The starting design is a 63-residue minibinder with an N-terminal loop and two helices. Its target is an Activator of Hsp90 ATPase homologue 1/2-like C-terminal domain-containing protein from Bacillales.

Target: MKKPTFVYPIYIATTPEKLWEALTSGEVTKKYHFGCQVQSDWQEGSIVKYLLEDGRITDHGNVLKCEPLHLLSFTWNMTGDETPREHPTRVTFVLQPMDDSTVKLTLKHEDLVETDFVYDDNTFEGLNNGWPAILSNLKSLLETGRTLPPISVDWDN

Starting design: KVVAGPGFMRMGYLRFLQERIKEIEESGDTSPEAQAELAEARRKADHMLKFYREMQAAMAAAQ

Backbone model:
Amino acid sequence: MKKPTFVYPIYIATTPEKLWEALTSGEVTKKYHFGCQVQSDWQEGSIVKYLLEDGRITDHGNVLKCEPLHLLSFTWNMTGDETPREHPTRVTFVLQPMDDSTVKLTLKHEDLVETDFVYDDNTFEGLNNGWPAILSNLKSLLETGRTLPPISVDWDN
Amino acid sequence: KVVAGPGFMRMGYLRFLQERIKEIEESGDTSPEAQAELAEARRKADHMLKFYREMQAAMAAAQ
Repeated sequence: MKKPTFVYPIYIATTPEKLWEALTSGEVTKKYHFGCQVQSDWQEGSIVKYLLEDGRITDHGNVLKCEPLHLLSFTWNMTGDETPREHPTRVTFVLQPMDDSTVKLTLKHEDLVETDFVYDDNTFEGLNNGWPAILSNLKSLLETGRTLPPISVDWDN
Repeated sequence: KVVAGPGFMRMGYLRFLQERIKEIEESGDTSPEAQAELAEARRKADHMLKFYREMQAAMAAAQ
């Protein structure tokens, strides 16, 4: 079966330095990534962890590639995920300066499976709905200094 | 209502499991193969929900 990929480009009024910090600093990720702080040495092979404030790991992986201000790639394993997978998925952020005040940020999430996607207009479940919410929050933070209001959904589980 | 959190990205597979559980229950299939699949699907769904609820509790406690 061909493995799906999720690709999501956005444009942010920011600098490569500020965007890179927002992707690599847990102090910044906690503001826009559901309260999760990223932790890594950001060298090839280094462990990457996303942590809640109480230290619980929500996601983890290993750095695949780190080119400061240009590209960051790491494997992605979601704690508690029971989805059958042959190997970890891969997250890649590509930063492309468009001019002195705008950076194009492209998220790629590779080696996915069909159940990672949820095609329902009324949910934020699924990688295809989660990443845009996170990235919209990131854009708001970098452009205005404020994140969006928390997302509340009806969930009968 | 719940607040969307880091666990919601993995909820696609939970939806798949819940649908499969429902299908087996409604089919009335009592074969050993169907019942083994049902038990495993329930175990997986329970694990994913437990983790998600623990994350929700940890986020609330951080206030």

The binder's loop pairs with the backbone of the target's C-terminal tail. Helix 1 reaches a hydrophobic patch around target Trp131, while helix 2 meets the target's tail and Glu82 loop. The structures and all effects on binding are computed estimates, presumably reasonable, and none is measured.

Each variant edits the reference, the best binder so far, and its edits are dropped unless it becomes the new reference.

## Variant 1

Q: Gly12 grazes target Thr115, Val118 and Gly126, and Ala62 rests on target Glu53. What does G12T/A62R do?

A: It brings a large predicted loss. Thr12 hydrogen-bonds to the target's Thr115 backbone, but Arg62 hardly engages, and binder Arg15 loses target Val118 and Asp120. Crowding at position 12 is plausible, though neither edit is isolated.

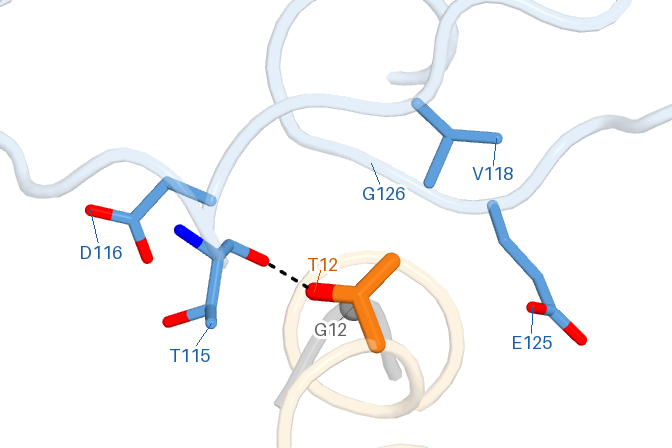
G12T, with the old residue gray, the new one orange and target residues, including Thr115 and Val118, blue. Each close-up shows one of several predicted models, with close polar atoms joined by dashes; only those that persist from model to model count as bonds in the text.

## Variant 2

Q: Met9 nestles against target Leu127, Gly130, Trp131 and Ile134. How does M9D fare?

A: It is strongly disfavored by the calculation. No reliable placement emerges, probably because burying a charge in this hydrophobic patch is costly.

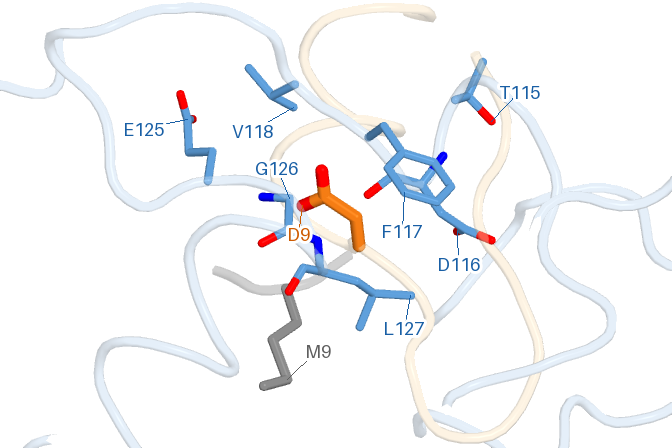
M9D laid onto the reference pose, near target Val118, Gly126 and Leu127.

## Variant 3

Q: Ala58 skims target Leu52, Asp54 and Arg56. What follows from A58V?

A: Predicted affinity is about unchanged. Valine reaches target Leu52 and Asp54, perhaps too peripherally to matter.

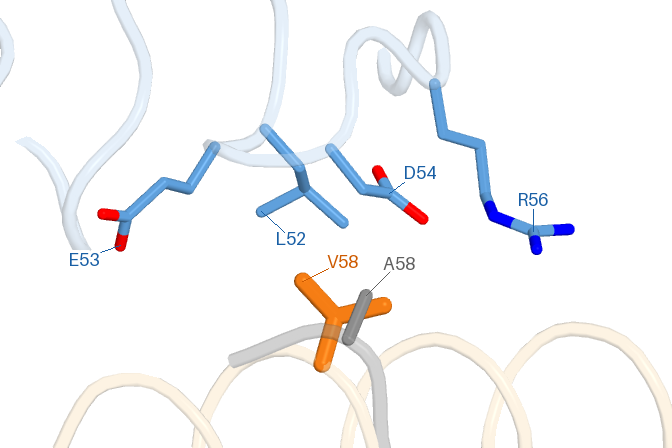
A58V beside target Leu52, Asp54 and Arg56.

## Variant 4

Q: Pro6 fits against target Phe34, Cys36 and Thr58, and Phe16 against target Thr115. What about P6L/F16I?

A: The pair is far inferior by the score. Ile16 keeps its partner, but Leu6 retains only target Phe34, and packing elsewhere loosens. Proline's compact ring may seat the binder, although either edit could be responsible.

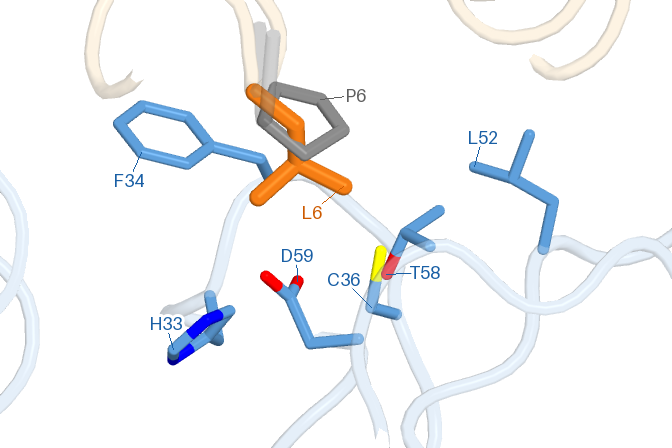
P6L near target Phe34, Cys36 and Thr58.

## Variant 5

Q: Lys1 touches target Val153. Arg10 forms a salt bridge with target Asp59 and hydrogen bonds to the target backbone at Thr58 and Thr79. How does K1R/R10K compare?

A: The calculation has no clear preference. Arg1 adds a salt bridge to target Asp154, while Lys10 keeps its bridge but loses the bond to target Thr79. Both edits conserve charge, which may soften their effect.

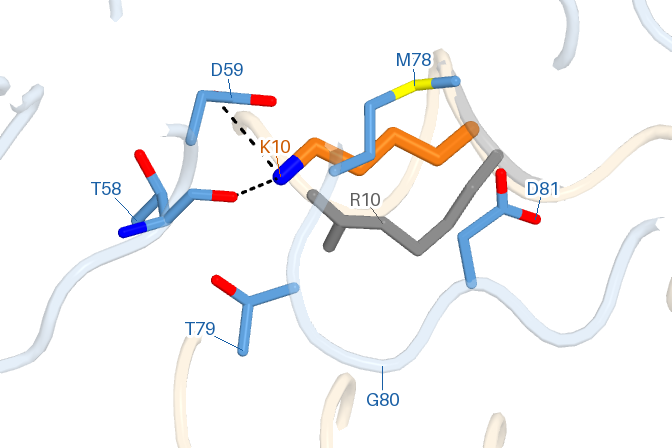
R10K with target Thr58, Asp59 and Thr79.

## Variant 6

Q: Phe8 lies against target Phe34, Phe124, Glu125 and Gly130, and Met48 against target Glu82. What does F8N/M48R do?

A: It is expected to reduce affinity sharply. The binder's position becomes uncertain. Losing hydrophobic packing at position 8 is a likely cause, though Arg48 may contribute.

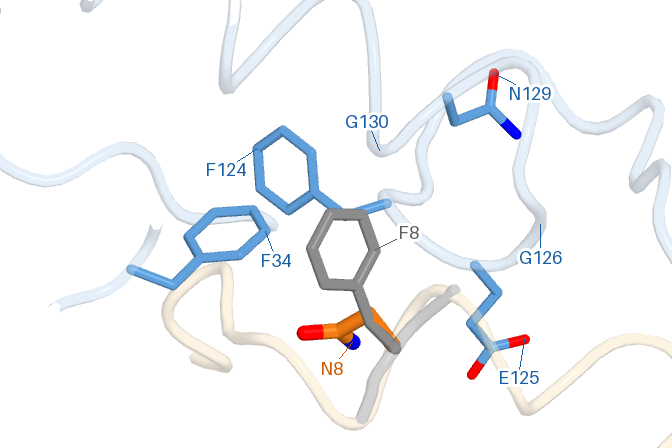
F8N among target Phe34, Phe124 and Glu125.

## Variant 7

Q: Phe8 occupies that same aromatic site, and Glu54 pairs with target Arg56. How does F8L/E54D fare?

A: It is level by the score. Leu8 meets target Phe124, Glu125 and Trp155, while Asp54 loses the salt bridge. Apparently neither the ring nor that bridge is essential.

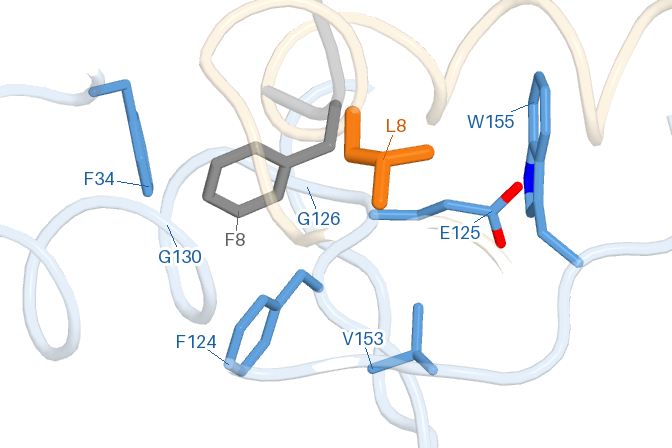
F8L with target Phe124, Glu125 and Trp155.

## Variant 8

Q: Met9 sits by target Trp131, and Met48 by target Glu82. What comes of M9F/M48F?

A: A large predicted loss results. Phe9 keeps methionine's partners and adds target Phe34, while Phe48 leaves target Glu82. Rigid rings may fit poorly, but the contacts do not settle the cause.

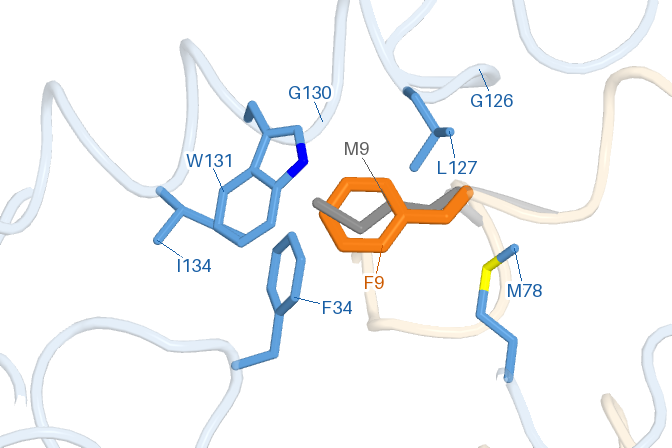
M9F among target Phe34, Leu127, Trp131 and Ile134.

## Variant 9

Q: Lys1 rests on target Val153, and Ala60 has no consistent target partner. What about K1P/A60R?

A: Expected affinity hardly moves. Pro1 only brushes the target's tail and Arg60 stays unengaged, suggesting that both positions contribute little.

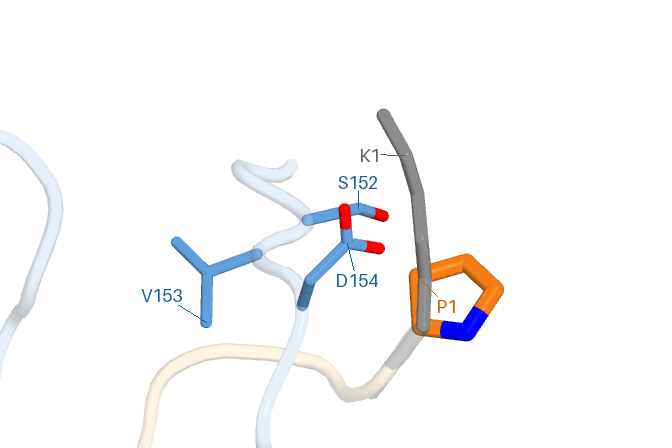
K1P beside target Ser152, Val153 and Asp154.

## Variant 10

Q: Arg10 bonds to target Thr58, Asp59 and Thr79 and leans on target Met78 and Asp81. What does R10N do?

A: The calculation rates the two alike. Asn10 keeps only target Met78. Arginine's polar bonds may merely repay the cost of shedding water.

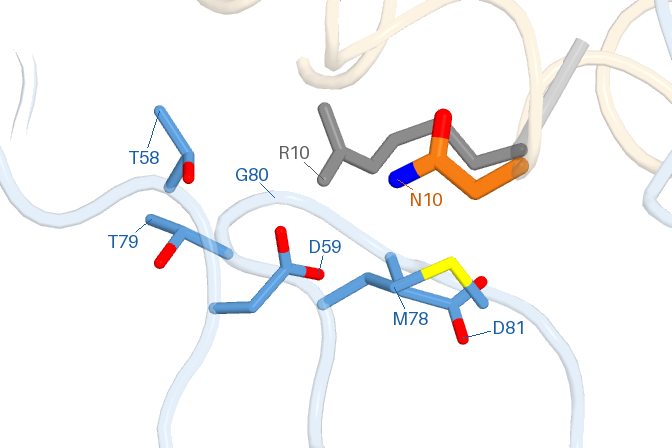
R10N near target Asp59, Met78 and Asp81.

## Variant 11

Q: Phe51 contacts target Arg56, Thr79 and Gly80, and Tyr52 contacts target Trp155. How does F51Y/Y52R compare?

A: It gives a predicted gain and becomes the reference. Tyr51 keeps target Thr79 and Gly80, while Arg52 keeps target Trp155 and bridges to target Glu125. The charge pair may help, but its share is unknown.

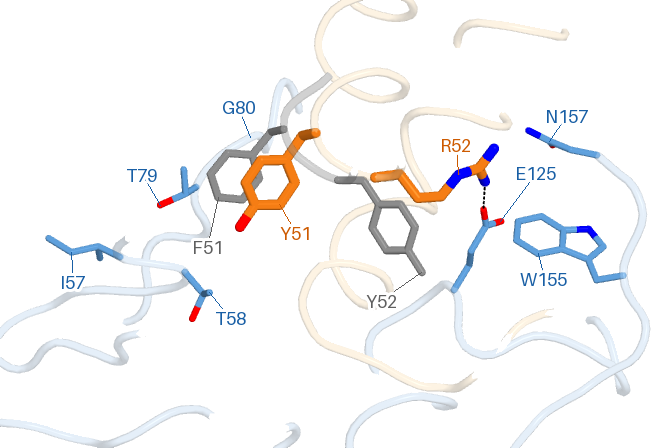
F51Y/Y52R with target Thr79, Gly80, Glu125 and Trp155.

## Variant 12

Q: Arg52 now touches target Glu125 and Trp155. What follows from R52F?

A: This variant is superior by the score and is the next reference. Phe52 gives up the salt bridge but keeps target Trp155, which binder Met11 also regains. Nonpolar packing around tryptophan seems worth more than the charge pair.

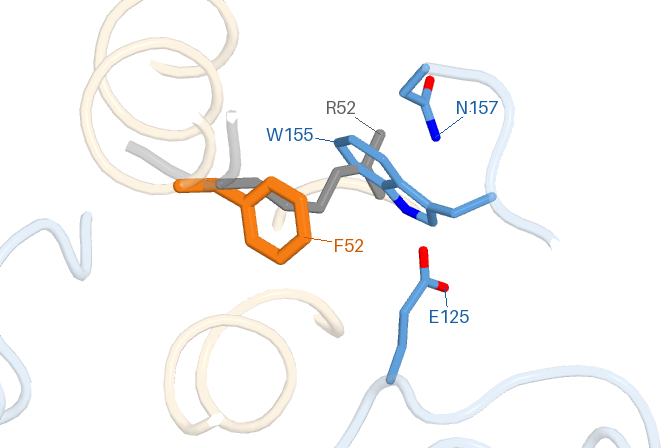
R52F beside target Glu125, Trp155 and Asn157.

## Variant 13

Q: Ala4 meets target Phe124 and Ile151. Tyr51, in this reference, contacts target Arg56, Thr79 and Gly80 and hydrogen-bonds to the target's Ile57 backbone. What does A4V/Y51T do?

A: It is expected to enhance affinity, and both edits join the reference. Val4 adds target Phe34 and Val153. Thr51 keeps target Thr79 and Gly80, and binder Met55 and Met59 gain contacts. Fuller loop packing or a closer helix 2 could explain this.

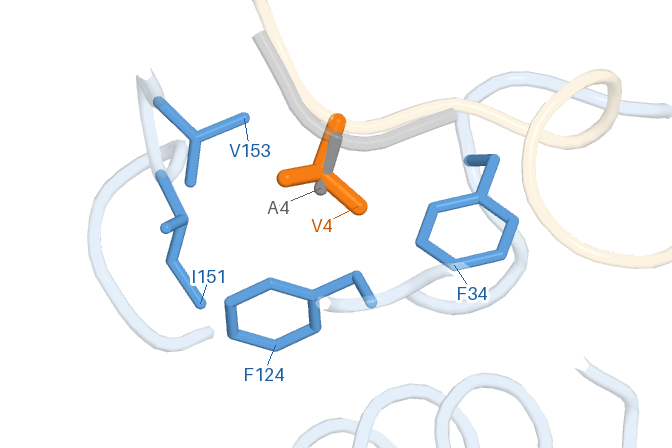
A4V among target Phe34, Phe124, Ile151 and Val153.

## Variant 14

Q: Lys1 lies along target Ser152, Val153 and Asp154. How does K1G fare?

A: It roughly ties by the score. Glycine makes little contact, so this terminal side chain appears dispensable.

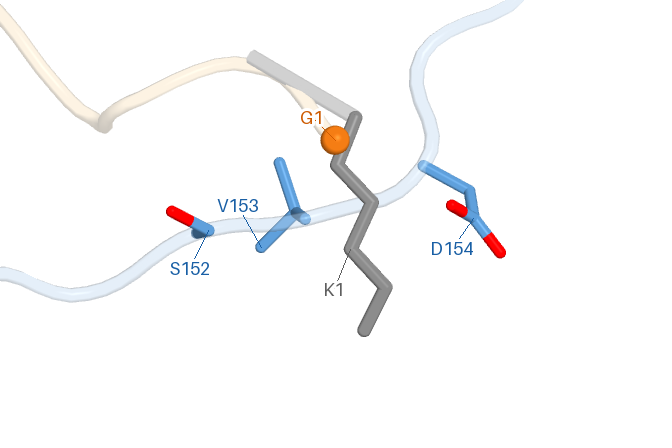
K1G near target Ser152, Val153 and Asp154.

## Variant 15

Q: Val2 pairs backbones with target Val153 and touches target Trp155, while Val3 skims target Pro150 through Ser152. What about V2F/V3K?

A: No clear gain or loss is predicted. Phe2 preserves both interactions and Lys3 remains marginal. Backbone pairing probably matters more here than side-chain identity.

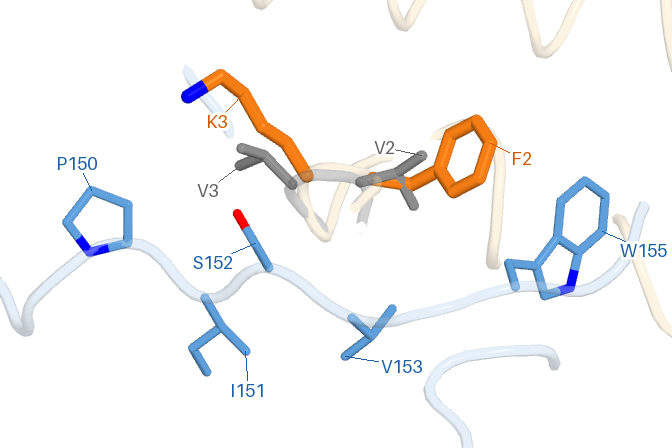
V2F/V3K along target Ile151, Ser152, Val153 and Trp155.

## Variant 16

Q: Val4 contacts target Phe34, Phe124, Ile151 and Val153. What happens on reverting with V4A?

A: Computed affinity stays about the same. Ala4 retains target Phe124 and Ile151, including the backbone bond to the latter. This points to Y51T as the main source of variant 13's predicted gain.

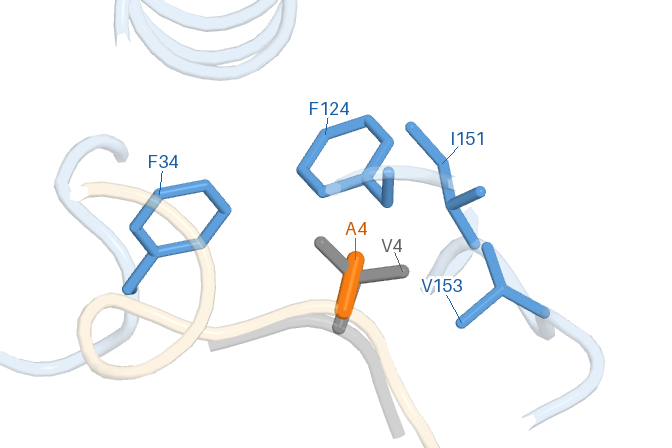
V4A with target Phe34, Phe124, Ile151 and Val153.

## Variant 17

Q: Arg53 hydrogen-bonds to the backbone of target Asn157. How does R53H compare?

A: The edit is neutral in the calculation. Histidine makes the same bond, which presumably suffices.

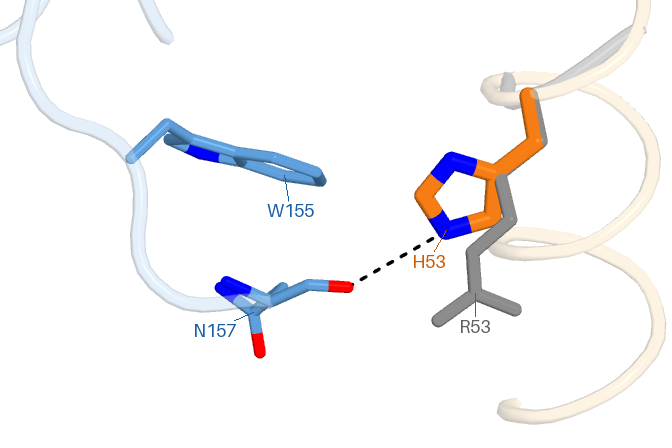
R53H near target Trp155 and Asn157.

## Variant 18

Q: Arg15 touches target Val118 and bridges to target Asp120 and Glu125. Met55 contacts target Leu52, Thr58 and Thr79. What does R15I/M55F do?

A: The calculation heavily disfavors it. Ile15 loses the salt bridges, Phe55 keeps only target Thr58, and the binder shifts, parting its Val4 from target Ile151. Lost charge pairing, added bulk or both may be responsible.

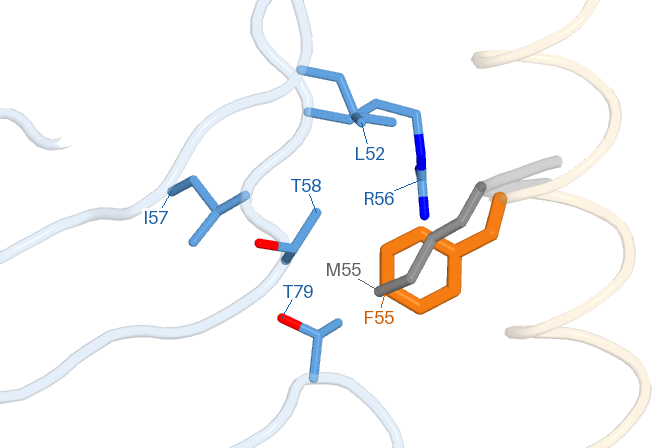
M55F beside target Leu52, Thr58 and Thr79.

## What this target wants

The best design is variant 13, which carries A4V/F51T/Y52F relative to the start. It is far superior to the start by the score, and its interface is confidently predicted.

Final design: KVVVGPGFMRMGYLRFLQERIKEIEESGDTSPEAQAELAEARRKADHMLKTFREMQAAMAAAQ

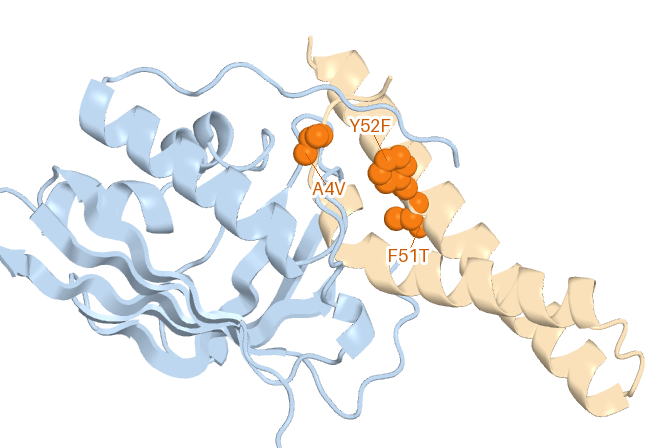
The final complex, with the target pale blue, the binder pale orange and side chains that differ from the start as orange spheres.

The predictions favor a hydrophobic center on the binder: methionine at 9 against target Trp131, and phenylalanine or leucine at 8 beside target Phe124. On helix 2 they favor a small threonine at 51 and phenylalanine at 52 against target Trp155. The binder's loop is best kept paired with the target's tail, with valine or alanine at 4. Binder positions 1, 2, 3, 10, 53, 54, 58 and 60 tolerate the replacements tried.

The clearest thing to avoid is aspartate at 9. The predictions also support keeping binder Pro6, Gly12, Arg15, Met48 and Met55, and avoiding a polar residue at 8 or a ring at 9, though that evidence comes only from paired edits.